# Fitting a nanobody to ribonuclease P protein component 1

The surface this nanobody covers on archaeal ribonuclease P protein component 1 spans strands, helices and loops, mixing hydrophobic side chains with polar and charged ones.

Target: MEFNKKRLAISELIGLDVKIIESENRLNMGIKGKIIDETKNMFIIKTKETRKKIIKDQCVFEFKFNGKNIQINGKSLSVRPEERIKQR

Starting nanobody: EVQLVESGGGLVQPGGSLTLSCAASGSISFIFATAWYRQAPGKKRELVAGISVLGRTMYMDSVKGRFTISRDNAKNSVYLQMNSLRAEDTAVYYCAALILRNIPDEILKTYWGQGTLVTVSS

In silico complex, binder last:
Amino acid sequence: MEFNKKRLAISELIGLDVKIIESENRLNMGIKGKIIDETKNMFIIKTKETRKKIIKDQCVFEFKFNGKNIQINGKSLSVRPEERIKQR
Amino acid sequence: EVQLVESGGGLVQPGGSLTLSCAASGSISFIFATAWYRQAPGKKRELVAGISVLGRTMYMDSVKGRFTISRDNAKNSVYLQMNSLRAEDTAVYYCAALILRNIPDEILKTYWGQGTLVTVSS
Repeated sequence: MEFNKKRLAISELIGLDVKIIESENRLNMGIKGKIIDETKNMFIIKTKETRKKIIKDQCVFEFKFNGKNIQINGKSLSVRPEERIKQR
Repeated sequence: EVQLVESGGGLVQPGGSLTLSCAASGSISFIFATAWYRQAPGKKRELVAGISVLGRTMYMDSVKGRFTISRDNAKNSVYLQMNSLRAEDTAVYYCAALILRNIPDEILKTYWGQGTLVTVSS
């Protein structure tokens, strides 16, 4: 199947506030900040102090959407933004 | 369980309009993103339009200015308003959505509807 190279706005997570509520790497527990960059396997999260490179599939993330807290397993996010809605 | 159901397809003359609906039902915690795809006979499935959790929209070039995607979060529904329809728009239209089910330890998954046929013909 030919993949369209258009970047889908629907796949972007840059700009979202996030908190790490579970992590295989204990040092990541409780990190919160804003996602400023994203690759297939990683977020770059800006905290008050610094920028952290976070491996998605090691973590459970908490996002706040319209006043609701939504927990998303990072394994679900370990794809490129443009590929998050899988085609057949 | 989660289901996506498309509706609103049909036969329309060139230049006409249709509104497609995609309703999500079931044990849903959150809909992260929804997109419309289409597939014409003998052709590969192609992305038509999408809408994100932040309300950002995207359209394939050939439908820009003619199609509008919108969302009603209260009804877990997404709509595709199709105007100025052309014969080339004839296809089965599918909705797809990234949905988090309301089940402990659930991961975000893509769900697909069954499709609704749009035929643009004189």

All structures and outcomes here come from computational prediction, with no experiment behind them. Numbering is sequential along each chain, not an antibody scheme. Mutated residues always belong to the binder, whose binding loops are CDR1, CDR2 and CDR3.

## Variant 1

Q: L54F alters a CDR2 leucine resting on target L16, and L98M a CDR3 leucine against target R84 and I85. Can this variant out-bind the running best, our starting design?

A: No, it is predicted to fall short. No reliable pose emerges to explain why.

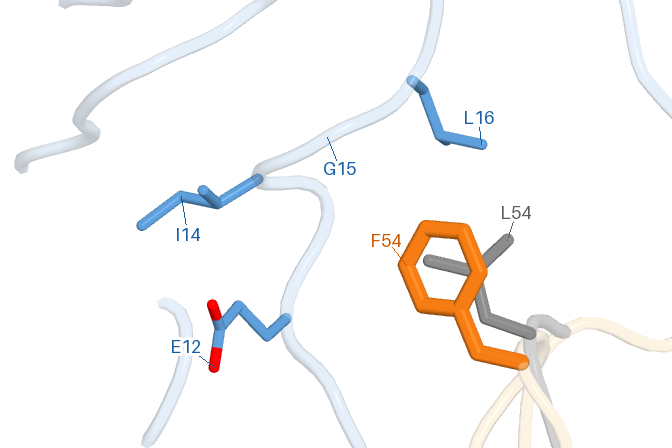
L54F near target E12, I14, G15 and L16, with the old side chain gray, the new orange and the target residues blue. In every panel, a dashed line is a polar contact in that particular model; the discussion ignores those that don't recur across predictions.

## Variant 2

Q: V53G removes a CDR2 side chain touching target F65, while L98N puts an amide beside target R84 and I85. Does this disrupt association?

A: Yes, predicted association is disrupted. The binder's placement is uncertain, but losing two hydrophobic side chains is a plausible cause.

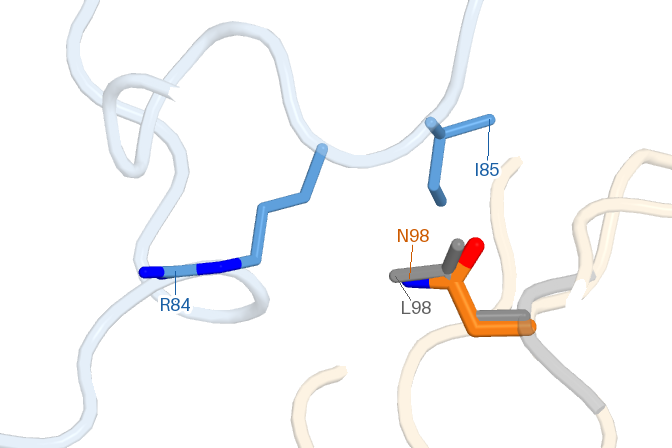
L98N laid onto the earlier pose, beside target R84 and I85.

## Variant 3

Q: S29D changes a CDR1 serine grazing target I70, and L54H replaces the leucine on target L16. Weaker or stronger?

A: Weaker in the prediction, with no dependable pose. Position 54 may dislike rings, though neither ring is tested alone.

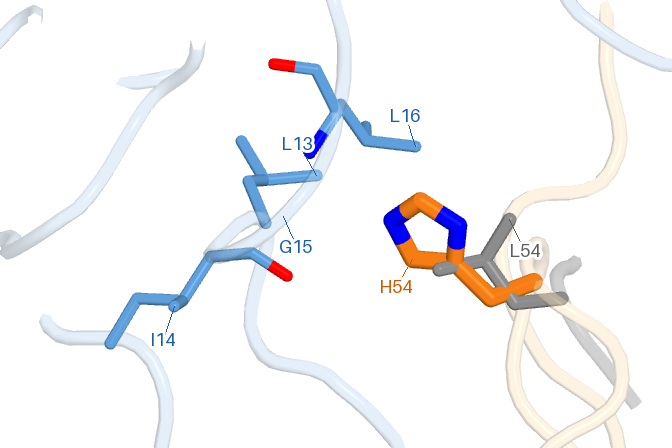
L54H beside target L13 through L16.

## Variant 4

Q: M58S shortens a CDR2 residue lying on target K6 and R7, and I107M lengthens a CDR3 residue brushing target S76. Does the binder hold on any differently?

A: Not really; the modelled hold is similar, and the starting design stays. M107 meets target K75 and S76, while S58 only skims target I10, so gain and loss may cancel.

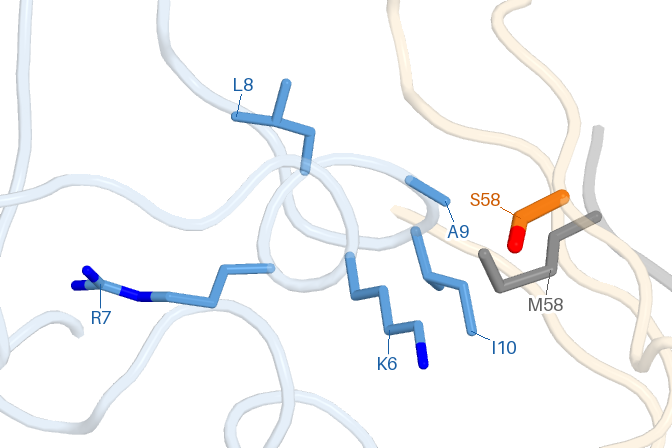
M58S beside target K6 through I10.

## Variant 5

Q: F32I removes a CDR1 ring contacting target L13 and I72, and L100Q changes a CDR3 leucine just reaching target I70 and Q71. Does this variant bind more tightly?

A: No; computed binding is weaker. Without a trustworthy pose, contacts cannot assign the blame.

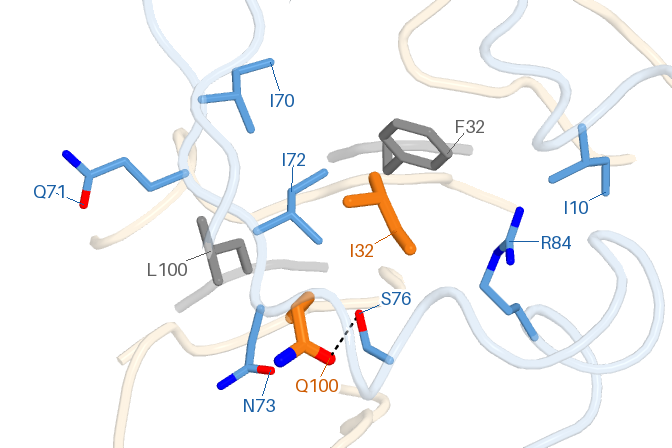
F32I and L100Q with target I10, I70, Q71 and I72.

## Variant 6

Q: F32I again takes the ring off target L13 and I72, now with A33M, enlarging a CDR1 alanine that grazes target I10 and I85. What is the net effect?

A: No net effect is predicted, so neither is kept. The binder shifts: both new residues meet target E12 and I32 reaches target F65, while binder R56 loses its salt bridge. The tie hints that L100Q causes the previous loss, unless M33 compensates here.

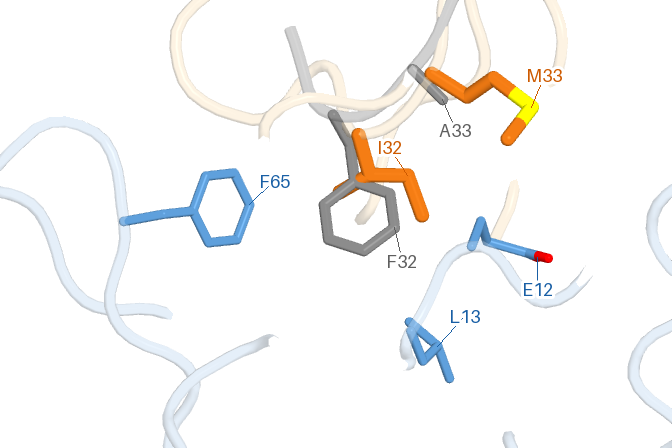
F32I and A33M near target E12, L13 and F65, with the old binder laid onto the new pose.

## Variant 7

Q: S29Y enlarges the serine skimming target I70, and E106N changes a CDR3 glutamate with no stable contact. Can this variant out-bind the running best?

A: Yes, by a large predicted margin, and it becomes the running best. Y29 rests on target I70. N106 lies along target Q71, I72 and N73, making a backbone-to-backbone hydrogen bond with N73. Both mutations may help secure this strand, and their shares cannot be separated.

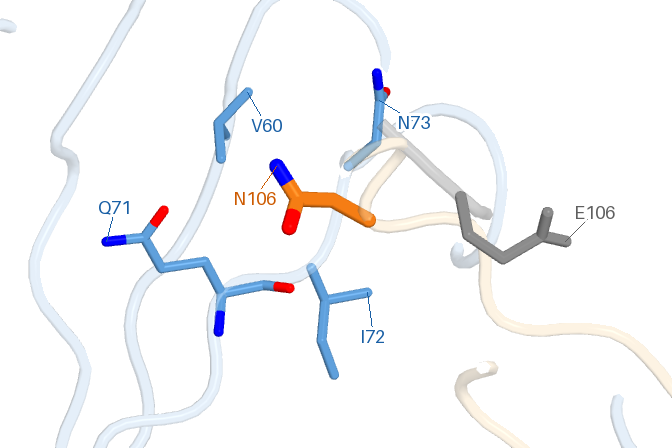
E106N with target V60, Q71, I72 and N73.

## Variant 8

Q: In CDR3, I103S changes a residue without a lasting contact. T110S trims one that touches target I85 and hydrogen-bonds to the target backbone at R84, I85 and Q87. Do they disrupt association?

A: No, predicted association is promoted, and both carry forward. S103 remains unengaged. S110 stays on target I85, and both it and framework W112 bond to the backbone of target K86. The smaller serine may let W112 settle closer, outweighing a salt bridge lost by binder R56.

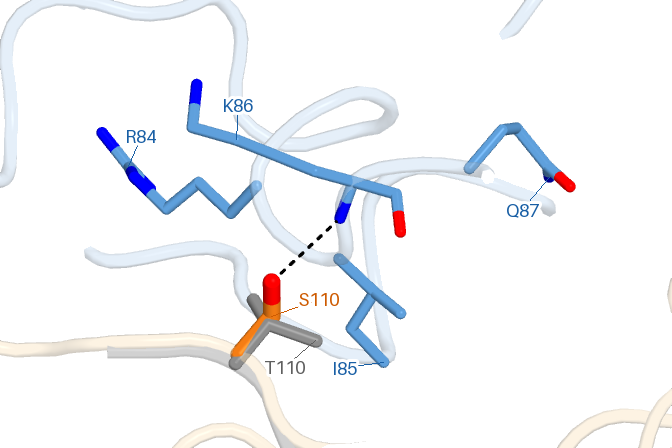
T110S beside target R84 through Q87.

## Variant 9

Q: F30I replaces a CDR1 ring on target F65 and I70, and S52R a small CDR2 residue against target I10. Weaker or stronger?

A: Much weaker, as modelled. I30 keeps both partners and R52 bonds to the backbone of target S11 and I14, but the binder shifts, losing contacts from its Y29, Y37 and N106. Arginine's bulk probably forces the move.

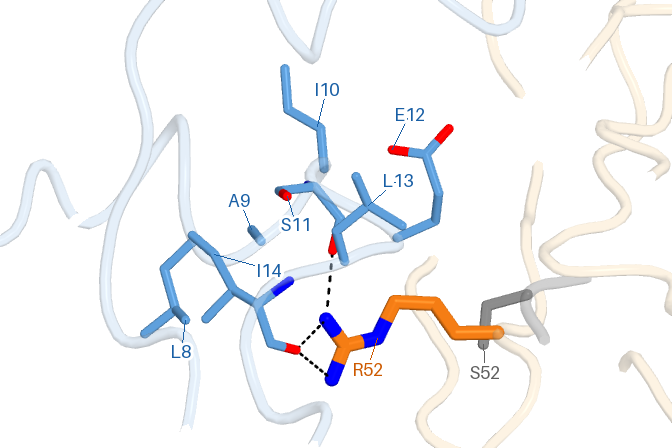
S52R beside target L8 through I14.

## Variant 10

Q: Binder F30 and V53 share target F65, with F30 also touching target I70. If we swap in F30M and V53Y, does the hold change?

A: Yes, it is expected to loosen. Both residues retain their partners, but binder Y29 loses its packing and hydrogen bond with target K68. Reshaping this hydrophobic cluster may displace the neighbouring tyrosine.

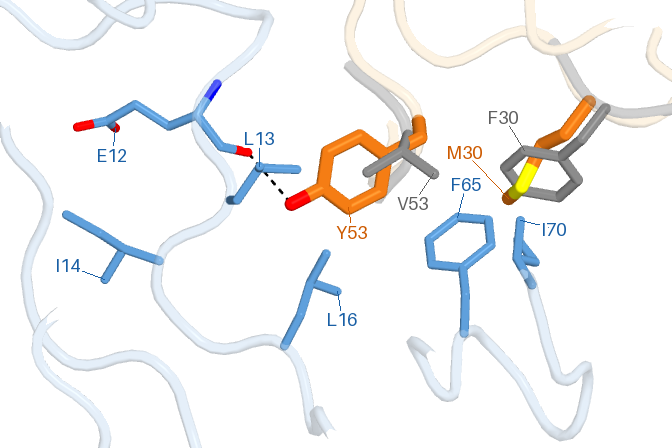
V53Y and F30M with target L16, F65 and I70.

## Variant 11

Q: L54V shortens the leucine on target L16, and L108N replaces a CDR3 leucine whose backbone bonds to target S76. Is binding tighter than in the running best?

A: No; predicted binding is far weaker. N108 bonds to the backbone of target S76, but V54 scarcely reaches target L16, and binder Y29 and Y37 lose contacts. Leucine's reach and hydrophobicity may matter at either site.

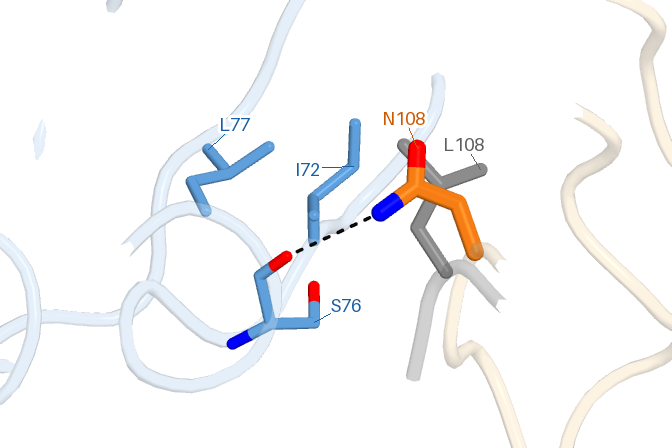
L108N with target I72, S76 and L77.

## Variant 12

Q: A33P changes the alanine now resting on target I10, and L100Q the leucine brushing target I70 and Q71. What is the net effect?

A: A large net loss in computed binding, with no credible pose. Proline may distort CDR1, although L100Q is also suspect, having twice accompanied an uncertain pose.

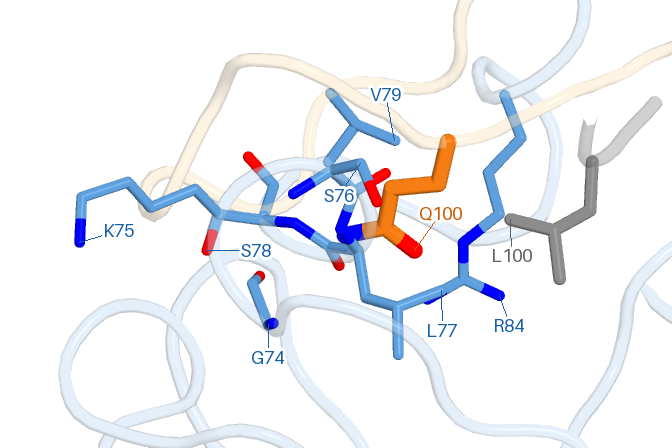
L100Q laid onto the earlier pose, with target G74 through V79 and R84.

## Variant 13

Q: M58S and I107M return, with M58 now on target I10 and I107 on target N73 and S76. Can the pair out-bind the running best?

A: Yes, the prediction says it can, and both are kept. S58 meets target L8, and M107 adds target K75, perhaps along the lysine's hydrocarbon stem. The same pair ties in variant 4, so its value apparently depends on the mutations adopted since.

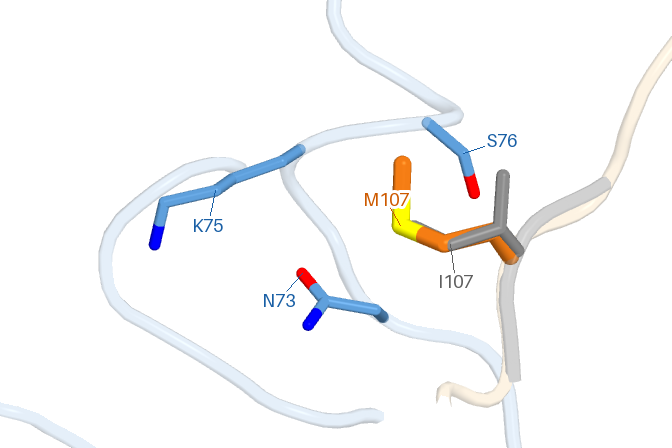
I107M with target N73, K75 and S76.

## Variant 14

Q: Y29K replaces the ring on target K68 and I70, while G50F enlarges a CDR2 glycine grazing target I10. Is association disrupted?

A: Yes, in the prediction. F50 takes over the contact with target I10 from binder S52, and K29 finds no steady partner. Crowding at I10 or repulsion from target K68 could be responsible.

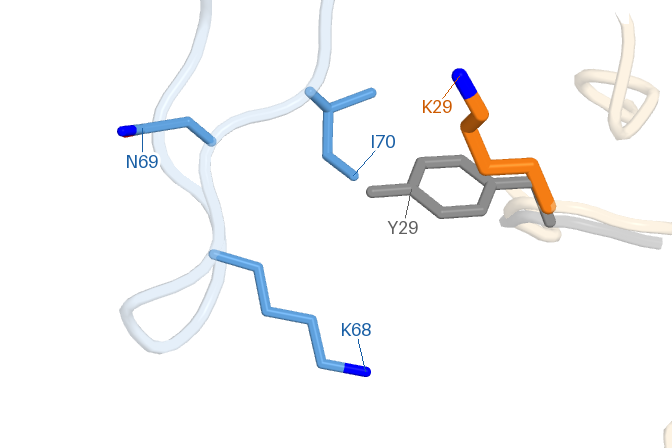
Y29K beside target K68, N69 and I70.

## Variant 15

Q: V53T adds polarity against target F65, and L108K replaces the leucine that touches target I72 and bonds through its backbone to target S76. Weaker or stronger?

A: Far weaker, as computed. T53 keeps target F65 and adds L16, but K108 sits near target R84. Trading hydrophobic packing for neighbouring positive charges is a likely cost.

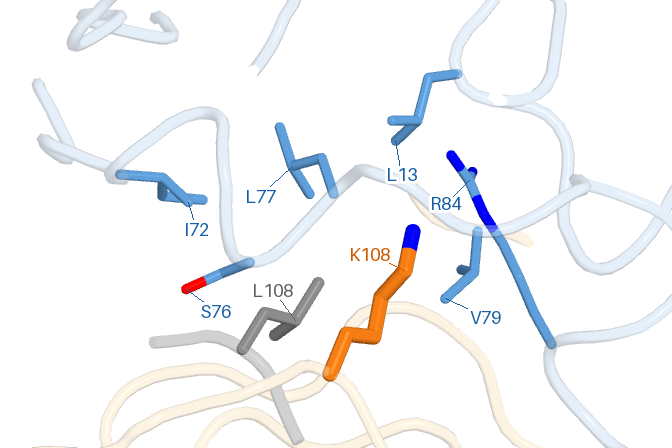
L108K with target I72, S76, L77 and R84.

## Variant 16

Q: N106M changes the residue lying on target Q71 and I72 and bonded to N73, while S110H enlarges the serine on target I85. Does the binder hold on differently?

A: Yes, its modelled hold weakens. M106 keeps the backbone bond and adds target V60, and H110 adds target K86 and Q87. These extra contacts do not explain the loss, though binder Y29 does leave target K68.

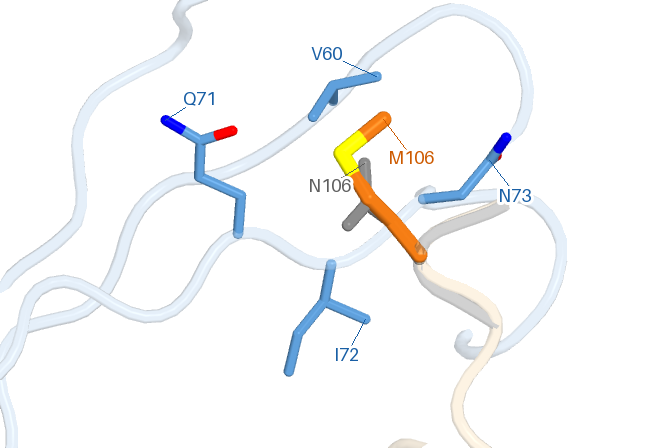
N106M with target V60, Q71, I72 and N73.

## Variant 17

Q: N106G removes the side chain on target Q71 and I72, and S110D puts an acid by target I85. Does this variant bind more tightly?

A: No; binding is predicted to weaken, although D110 forms a salt bridge with target R88. G106 retains only the backbone bond, so lost packing or a floppier loop may outweigh the charge pair.

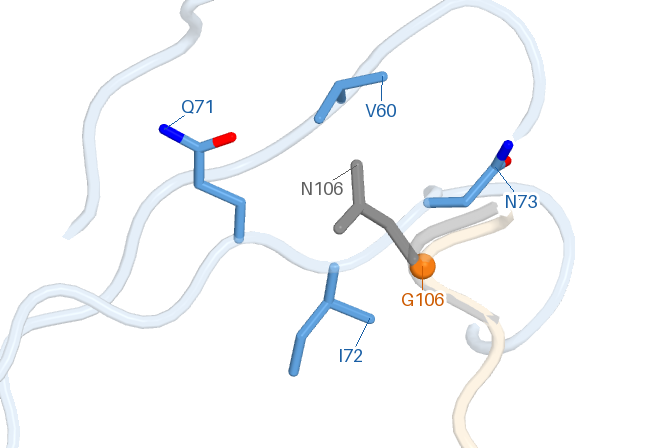
N106G with target V60, Q71, I72 and N73.

## Variant 18

Q: L108V shortens the leucine contacting target I72 and S76, and S110M lengthens the serine on target I85. What is the net effect?

A: A large predicted loss in binding. V108 keeps its contacts, but M110 has no stable partner, and framework Y37 and W112 lose target I85 and K86, respectively. Methionine may be too bulky here, though valine could also contribute.

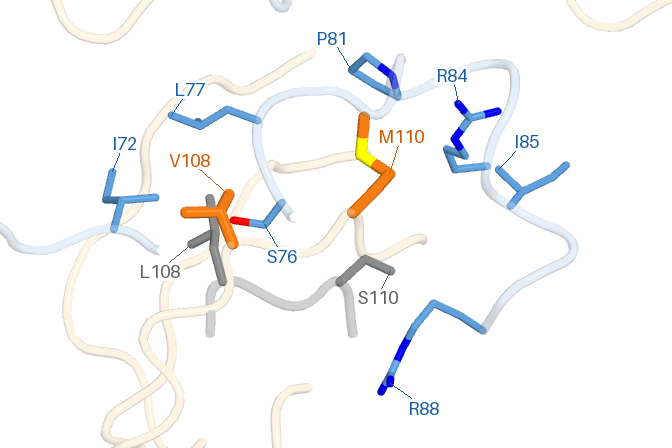
L108V and S110M with target I72, S76, R84 and I85.

## Variant 19

Q: Y29I replaces the ring on target K68 and I70, and I51L alters a CDR2 residue skimming target I10. Can this variant out-bind the running best?

A: No, it is expected to fall short. L51 remains marginal and I29 only brushes target I70, suggesting that tyrosine's broad face is missed.

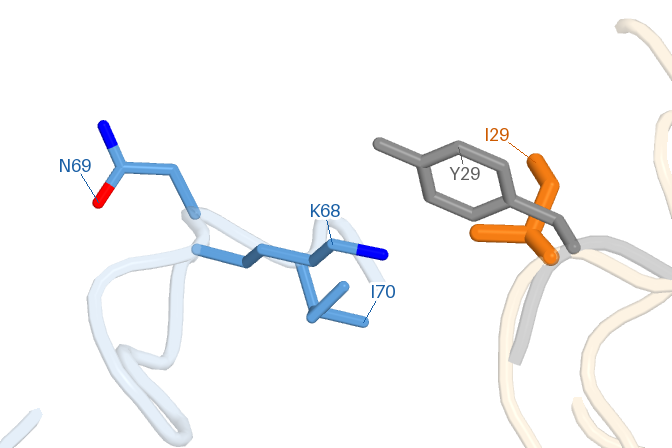
Y29I beside target K68, N69 and I70.

## What this target wants

The overall best is variant 13, carrying S29Y, M58S, I103S, E106N, I107M and T110S. It is predicted to bind far better than the start, with a confidently modelled interface.

Final nanobody: EVQLVESGGGLVQPGGSLTLSCAASGSIYFIFATAWYRQAPGKKRELVAGISVLGRTSYMDSVKGRFTISRDNAKNSVYLQMNSLRAEDTAVYYCAALILRNSPDNMLKSYWGQGTLVTVSS

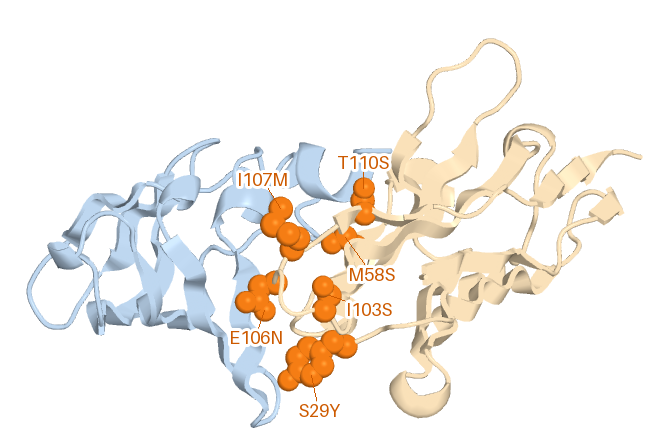
The final complex, with the target pale blue, the binder pale orange and side chains that differ from the start as orange spheres.

Because mutations come in pairs, preferences at single positions are inferences. The predictions favor a hydrophobic cluster of binder F30, F32, V53 and L54 over target L13, L16, F65, I70 and I72, edged by tyrosine at binder position 29. In CDR3, they favor asparagine at 106 along the target strand, methionine at 107 reaching target K75, and leucine at 108 on target I72. Around target I85, they favor a small serine at binder position 110 alongside the binder's Y37, L98 and W112.

The predictions disfavor variants with bulk at binder positions 50, 52 or 110, lysine at 29 or 108 near the target's positive charges, proline at 33, or polar replacements for the leucines at 54, 98, 100 and 108. A new hydrogen bond or salt bridge is no guarantee of better predicted binding when existing packing is lost.